Q: The target is the DUF3791 domain-containing protein from Clostridium tagluense: MEDRQYFLIWCIEAVKRIKGISGSRVYNKLKECDCLKFIIDNYEVIHSESEEYIVEDIVEFCKNRGVLFK

The starting nanobody, numbered sequentially along its chain: EVQLVESGGGLVQPGGSLRLSCAASGGTSSSNSMGWFRQAPGKEREFVAAIHWDRGRTAYADSVKGRFTISADNSKNTAYLQMNSLKPEDTAVYYCAKGVSFLFDDWGQGTLVTVSS

Here is the predicted structure of the unmutated complex.
């Protein structure tokens, strides 16, 4: 199991907690805007940020691609 | 369509300095971060530095901390990488990237930096 894969799972859980939506909805939204790939590809940059910053980064990236977390 | 143009690469002696520039043009109004990555021959691309200009956040790879400084001029849609105390292992093609909140999705063509020992 790679650190990047653990980080991706952690990101899904963080968005779930902060946005108050189910994990499957989080996963589907991240998949819709291709964010799962970019979390992995940008792991070296984002993994040491605070939980709040990481969730903000994800939400802002998805919003830029037309995917909203209501 | 976003275009990213890197400049400032070249040949430099160990211990020397270079300043790279990356100018962005096109649909950039939603972008709020820029970064530098590098790829040496036969190696995978690696992160170097990033800046989120709306929030003032920066990040650096451990291998460049204290030697490289990233900065941005948002009015010019330009990021800079000041590289000091250069080492032969810094030799690579340096790529500029831009994106939203350190999730980079647009890339430049690259500029070659050669540090000869």
């Amino acid at each position: 199991m790679e650190d990047r894969q653990y980080f991706l799972i952690w990101c899904i859980e963080a968005v779930k907690r902060i946005k108050g939506i189910s994990g499957s909805r989080v996963y589907n939204k991240l998949k819709e805007c291709d964010c799962l790939k970019f979390i992995i590809d940008n792991y070296e940059v984002i993994h040491s940020e605070s939980e709040e910053y990481i969730v903000e980064d994800i939400v802002e990236f998805c919003k830029n691609r037309g995917v909203l977390f209501k | 369509e976003v275009q990213l143009v890197e400049s400032g690469g070249g040949l430099v002696q160990p211990g020397g300095s270079l300043r790279l520039s990356c100018a962005a043009s096109g649909g950039t109004s939603s972008s709020n971060s820029m970064g530098w990555f590098r790829q040496a021959p036969g190696k995978e691309r690696e992160f170097v530095a990033a800046i989120h200009w709306d929030r003032g956040r920066t990040a650096y790879a451990d291998s460049v901390k204290g030697r490289f400084t990233i900065s941005a001029d948002n009015s010019k849609n330009t990021a800079y990488l000041q590289m000091n105390s250069l080492k032969p292992e810094d030799t690579a093609v340096y790529y500029c990237a831009k994106g939203v909140s350190f999730l980079f999705d647009d890339w430049g063509q690259g500029t070659l930096v050669t540090v000869s020992s």

A: All structures and binding outcomes here are computed predictions rather than measurements.

Q: Is the S30H/R57N candidate predicted to improve on its parent, the starting nanobody?

A: No, they are roughly equal. In CDR1, S30 hydrogen-bonds to the target's N64, whereas histidine rests against it. In CDR2, R57 forms salt bridges with the target's E49 and D57 and lies against Y53, while asparagine offers just a hydrogen bond to E49. The binder's R55 picks up contacts with E49 and Y53, which may compensate. The parent stays.

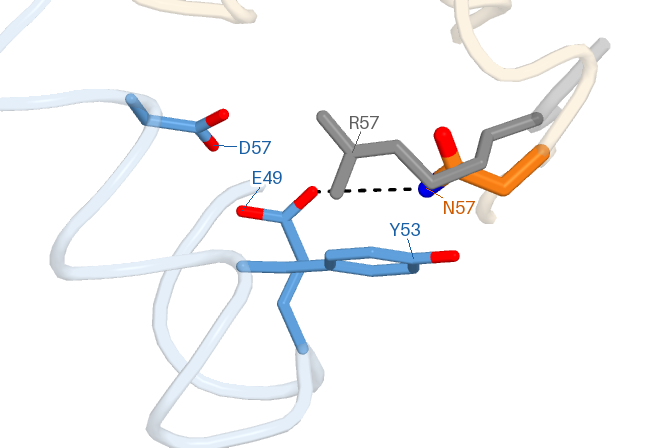
R57N near the target's E49, Y53 and D57, with the old side chain gray, the new one orange and target residues blue. The close-ups each come from a single predicted structure, whose polar contacts are dashed; the text follows the consensus of the predictions, so the two can differ.

Q: Where does S30T/S101A land relative to the parent?

A: Above it in predicted binding, so it becomes the new parent. Threonine preserves the hydrogen bond to the target's N64. In CDR3, alanine gives up serine's hydrogen bonds to the target's D57 and E60 but still sits against D57, and the binder's F104 gains contact with the target's N42. Burying a hydroxyl costs its bonds to water, so serine may have contributed little overall. Neither mutation can be credited alone.

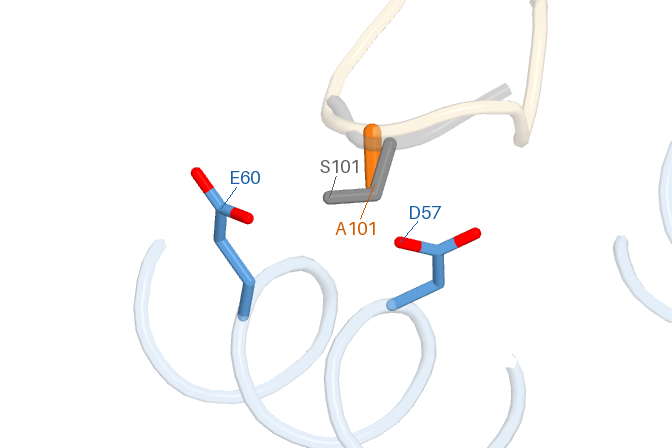
S101A beside the target's D57 and E60.

Q: Does V100H leave predicted binding increased, decreased or unchanged?

A: Decreased. V100 in CDR3 nestles against the target's E60, F61 and N64, and with histidine the nanobody has no reliable modelled placement. A larger, polar ring probably suits this spot less well than compact, nonpolar valine. The mutation is dropped.

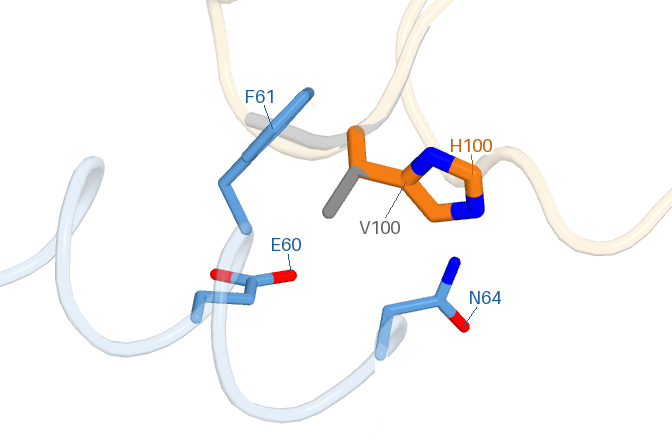
V100H with the target's E60, F61 and N64.

Q: R57A would impair recognition of the target. True?

A: True, recognition is predicted to suffer, and the binding position becomes uncertain. Alanine can neither pair with the target's E49 and D57 nor cover Y53. Since asparagine was tolerated in an earlier pairing, the need may be for a polar group that reaches this acidic patch, and not strictly for a charge. Arginine stays.

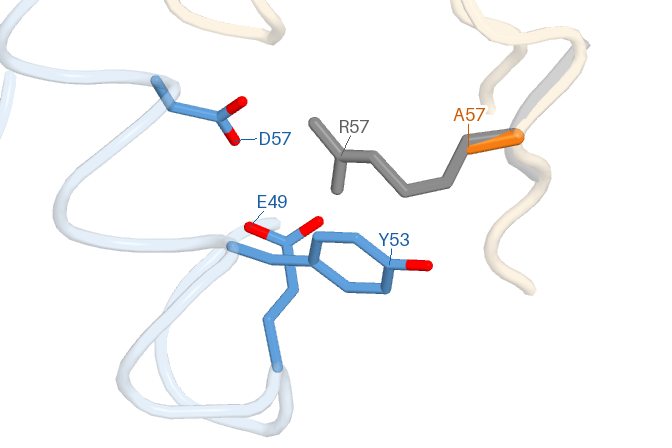
R57A laid onto the parent's pose, with the target's E49, Y53 and D57.

Q: Does F102Y/L103F strengthen or weaken the modelled complex?

A: It does neither, and the parent stays. At CDR3 position 102, tyrosine lies on the target's V45 as phenylalanine does. L103 sits among the target's F38, N42, I46 and F61. Phenylalanine there leaves N42 but extends to C35, I39, D57 and I58, suggesting a roomy, mostly hydrophobic pocket.

Losses elsewhere may offset that reach: the binder's framework F37 leaves the target's V45, its H52 loses a hydrogen bond to the target's E60, and its F104 no longer rests on N42.

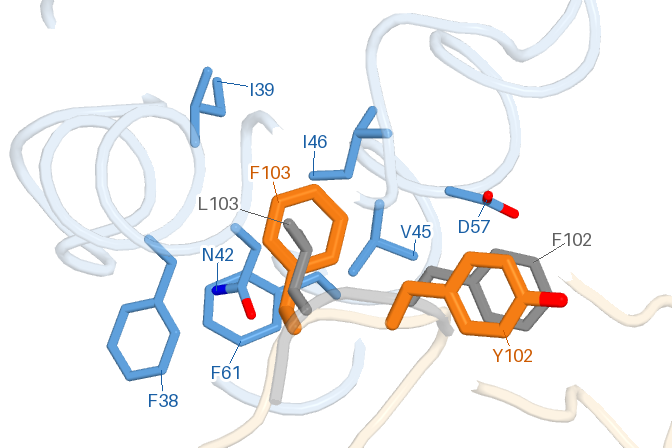
F102Y/L103F among the target's F38, I39, N42, V45, I46, D57 and F61.

Q: Is F102E/L103I a predicted gain, loss or neutral change?

A: A large loss, with no dependable binding arrangement, so it is discarded. Glutamate replaces the ring on the target's V45 with a negative charge, close to an already acidic surface. Isoleucine stays hydrophobic but branches nearer the backbone than leucine, which could alter its fit in the pocket. Their separate effects are unknown.

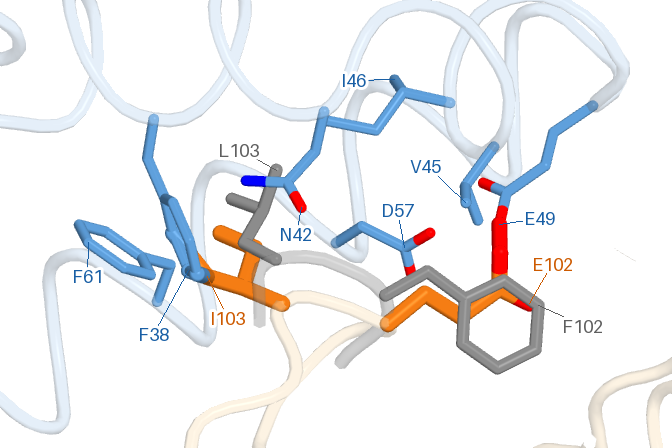
F102E/L103I with the target's F38, N42, V45, I46, E49, D57 and F61.

Q: Is L103N expected to improve on the parent?

A: No, it is a big step backward, and the nanobody finds no convincing position. Asparagine is near leucine in size, but would put a polar amide among the target's F38, I46 and F61. This single mutation suggests that the pocket needs nonpolar contents, and leucine is retained.

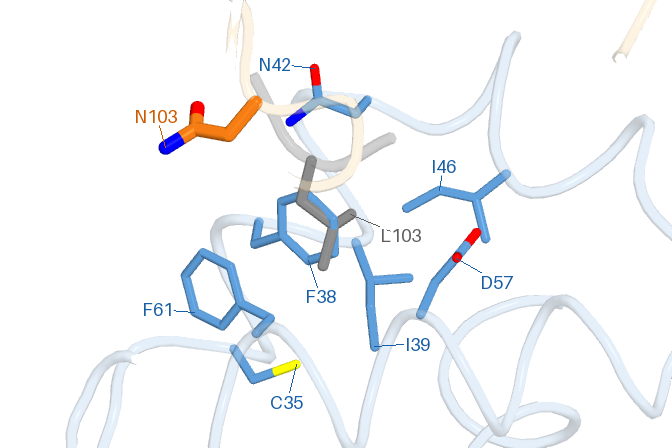
L103N amid the target's C35, F38, I39, N42, I46, D57 and F61.

Q: Where does F102A land against the parent?

A: Far below it in predicted binding, and the complex cannot be modelled with confidence. Alanine removes the ring covering the target's V45. That modest-looking contact may shield important nonpolar surface, or the ring may help shape CDR3. Phenylalanine stays.

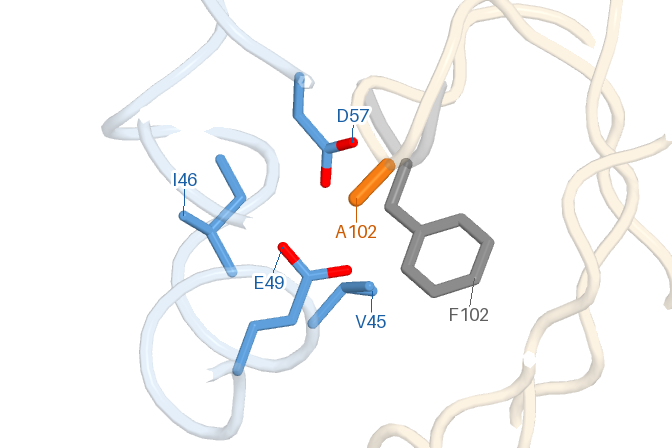
F102A near the target's V45, I46, E49 and D57.

Q: How would you classify the effect of H52Y on binding?

A: Greatly increased in the prediction, making this the new parent. In CDR2, histidine hydrogen-bonds to the target's E60, while tyrosine only grazes E56, D57 and E60, so its own contacts do not explain the gain.

Around it, the binder's R57 adds a salt bridge to the target's E56, and L103 trades contact with the target's F38 for I58. The binder's R55 loses its salt bridge to E60. Tyrosine may help by repositioning its neighbours.

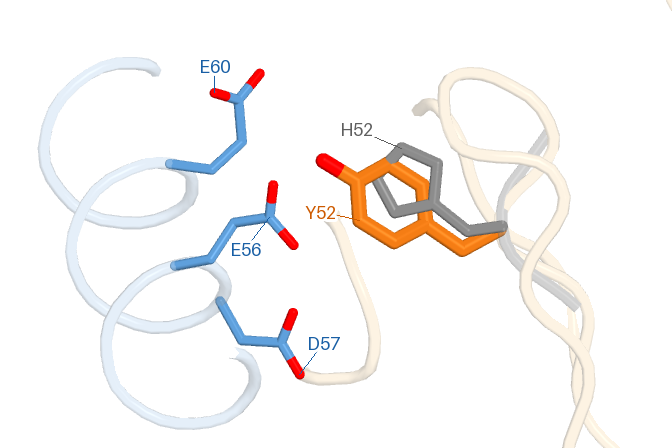
H52Y alongside the target's E56, D57 and E60.

Q: T30Q/F104L would impair recognition. Is that true?

A: True, the predicted impairment is severe, and the parent stays. Threonine's side-chain hydrogen bond to the target's N64 gives way to a backbone one. In CDR3, leucine preserves F104's backbone hydrogen bond to the target's N42 but loses the ring's contact with N42 and V45. The binder's L103 also shifts from the target's I58 back to F38. Lost aromatic coverage is a plausible cause, though glutamine could share the responsibility.

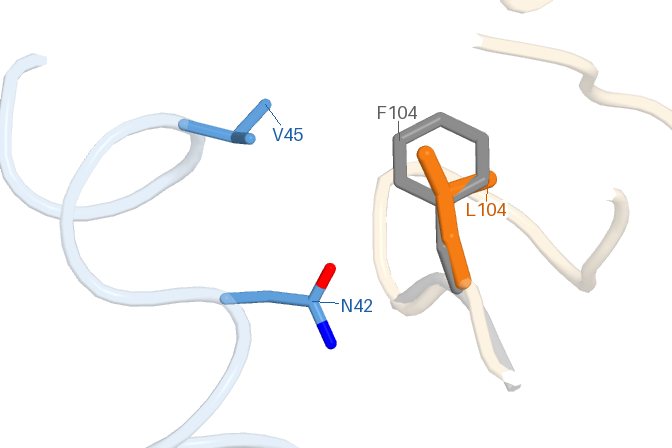
F104L next to the target's N42 and V45.

Q: Does L103N strengthen or weaken the complex now that the parent carries Y52?

A: It is predicted to weaken it greatly, again leaving the pose unresolved. The parent's leucine touches the target's N42, I46, I58 and F61. The improved background evidently cannot make up for a polar group in that pocket, so leucine remains.

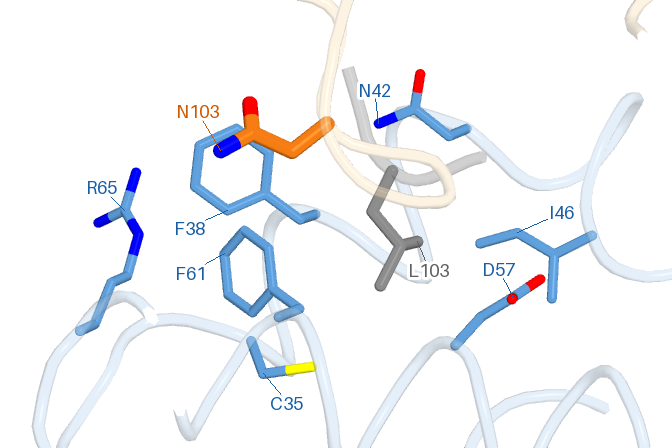
L103N with the target's C35, F38, N42, I46, D57, F61 and R65.

Q: Would you label R57L/F104S a gain, a loss or neutral?

A: A heavy predicted loss, with no trustworthy placement, and neither mutation is kept. Leucine cannot reproduce arginine's salt bridges to the target's E49, E56 and D57, and serine is too small to cover N42 and V45 as F104 does. Either change could be costly.

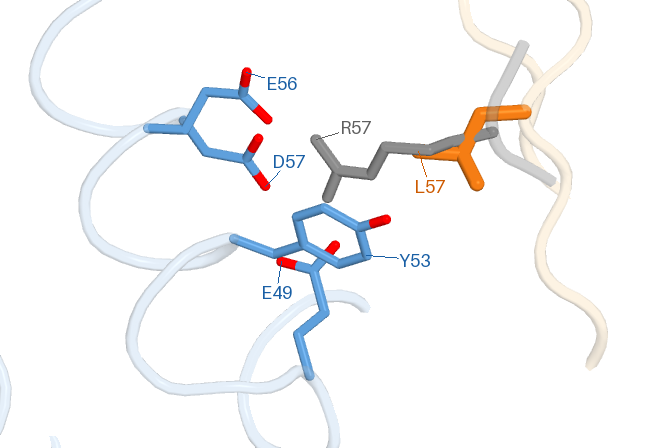
R57L superimposed on the parent's pose, with the target's E49, Y53, E56 and D57.

Q: Is N32Q/V100I predicted to be an improvement?

A: No, it is a long step backward, and the parent stays. N32 in CDR1 hydrogen-bonds to the target's E60, while the longer glutamine makes no lasting contact, although the binder's S31 takes up a bond to E60. Isoleucine touches the same target residues as valine: E60, F61 and N64.

Elsewhere, the binder's R57 loses its salt bridge to the target's E56, and F102 loses contact with the target's E49. An unfavorable approach between the binder's D54 and E60 also disappears, without rescuing the candidate. The longer side chains may nudge the loops out of place.

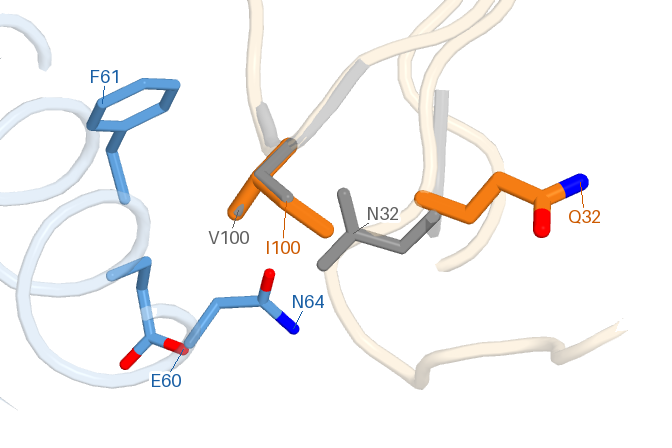
N32Q/V100I with the target's E60, F61 and N64.

Q: Where does R55K/D105S land relative to the parent?

A: Above it in predicted binding, and both mutations carry forward. In CDR2, lysine preserves arginine's packing and salt bridge with the target's E56. In CDR3, serine still touches the target's F38 but gives up aspartate's salt bridge to R65, and the binder's L103 loses contact with the target's I58. These contacts do not account for the gain. Removing a negative charge may help against this acidic face, but neither mutation is tested alone.

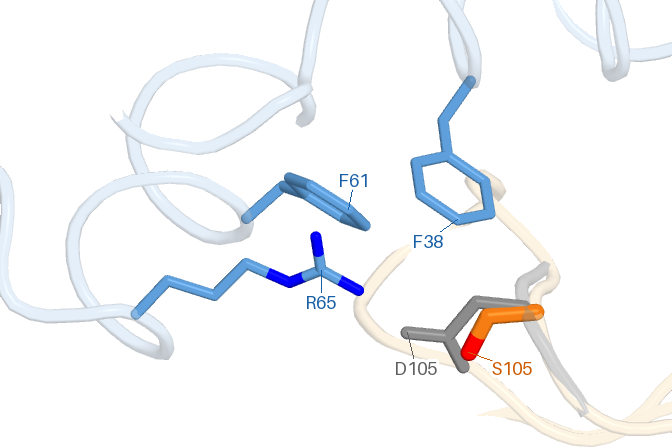
D105S near the target's F38, F61 and R65.

Q: Is binding increased, decreased or unchanged with V100N/L103F?

A: Sharply decreased in the prediction, with no settled binding position, so the parent stays. Asparagine replaces the nonpolar valine beside the target's F61, while phenylalanine adds bulk among F38, N42, I46 and F61. The earlier tolerance of F103 casts suspicion on N100, but that involved a different parent and partner mutation.

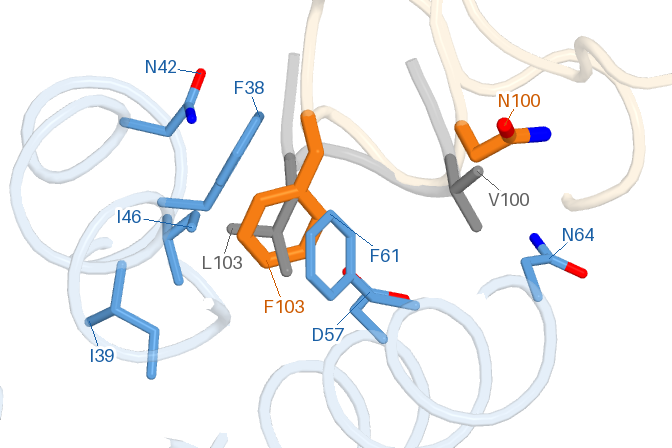
V100N/L103F with the target's F38, I39, N42, I46, D57, F61 and N64.

Q: T30F/R57I would impair recognition of the target. True?

A: True, it is predicted to be badly impaired, and no clear pose emerges. Phenylalanine lacks the hydroxyl that T30 offers the target's N64, and isoleucine cannot pair with the target's E49, E56 and D57. This fits the other losses with nonpolar residues at binder position 57, though F30 may contribute. Both are dropped.

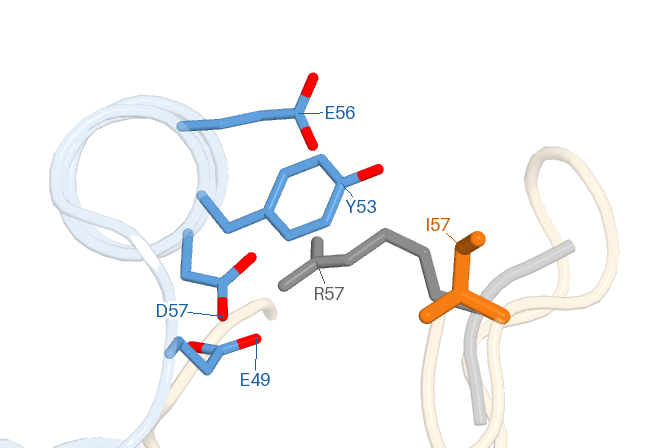
R57I overlaid on the parent's pose, with the target's E49, Y53, E56 and D57.

Q: Does F102L/L103G strengthen or weaken the complex?

A: It weakens the modelled complex greatly and leaves its arrangement uncertain, so the parent stays. Leucine replaces the flat ring lying on the target's V45 and E49. Glycine leaves no side chain for the pocket around the target's F38, I46 and F61, and could loosen CDR3 as well.

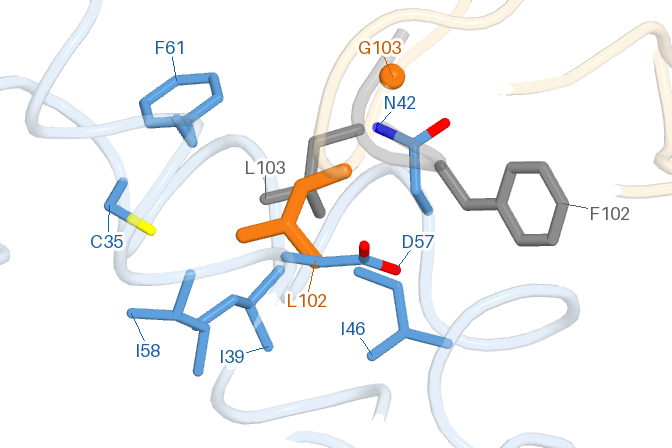
F102L/L103G with the target's C35, I39, N42, I46, D57, I58 and F61.

Q: Which design is best overall?

A: The one carrying S30T/H52Y/R55K/S101A/D105S, which has a confidently modelled interface and is predicted to bind far better than the start: EVQLVESGGGLVQPGGSLRLSCAASGGTSTSNSMGWFRQAPGKEREFVAAIYWDKGRTAYADSVKGRFTISADNSKNTAYLQMNSLKPEDTAVYYCAKGVAFLFSDWGQGTLVTVSS

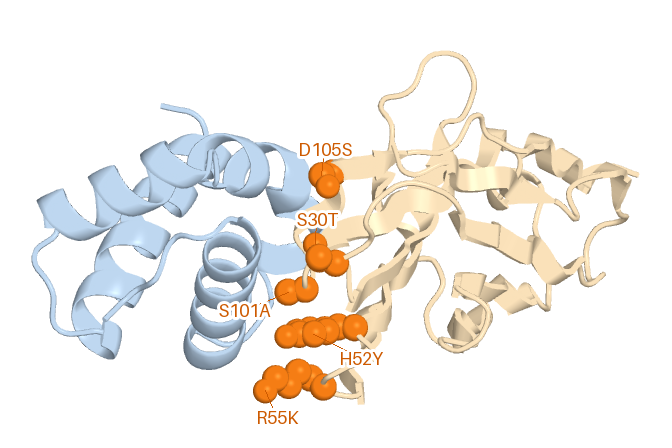
The whole final complex, with the target pale blue, the binder pale orange and side chains that differ from the start as orange spheres.

Q: What does this target want from a binder?

A: The predictions favor a hydrophobic CDR3 against the target's helices. That means compact valine at 100, an aromatic ring at 102 over the target's V45, and leucine at 103 in the pocket around F38, I46 and F61. The binder's F104 adds coverage of V45 and a backbone hydrogen bond to the target's N42, while framework F37 and F47 also rest on V45.

In CDR2, they favor arginine at 57 and a positive residue at 55 facing the target's acidic patch, plus tyrosine at 52, the clearest single gain. In CDR1, the short polar T30 and N32 reach the target's N64 and E60. Small, uncharged residues at binder positions 101 and 105 appear suitable, although each arrives with another mutation.

The predictions argue against nonpolar residues at binder position 57, polar ones at 100 or 103, and removing the ring at 102 or, less certainly, 104. Extra contacts alone promise little, since both candidates that give up polar bonds at 101 or 105 improve in the models, while one that reaches further into the pocket merely ties.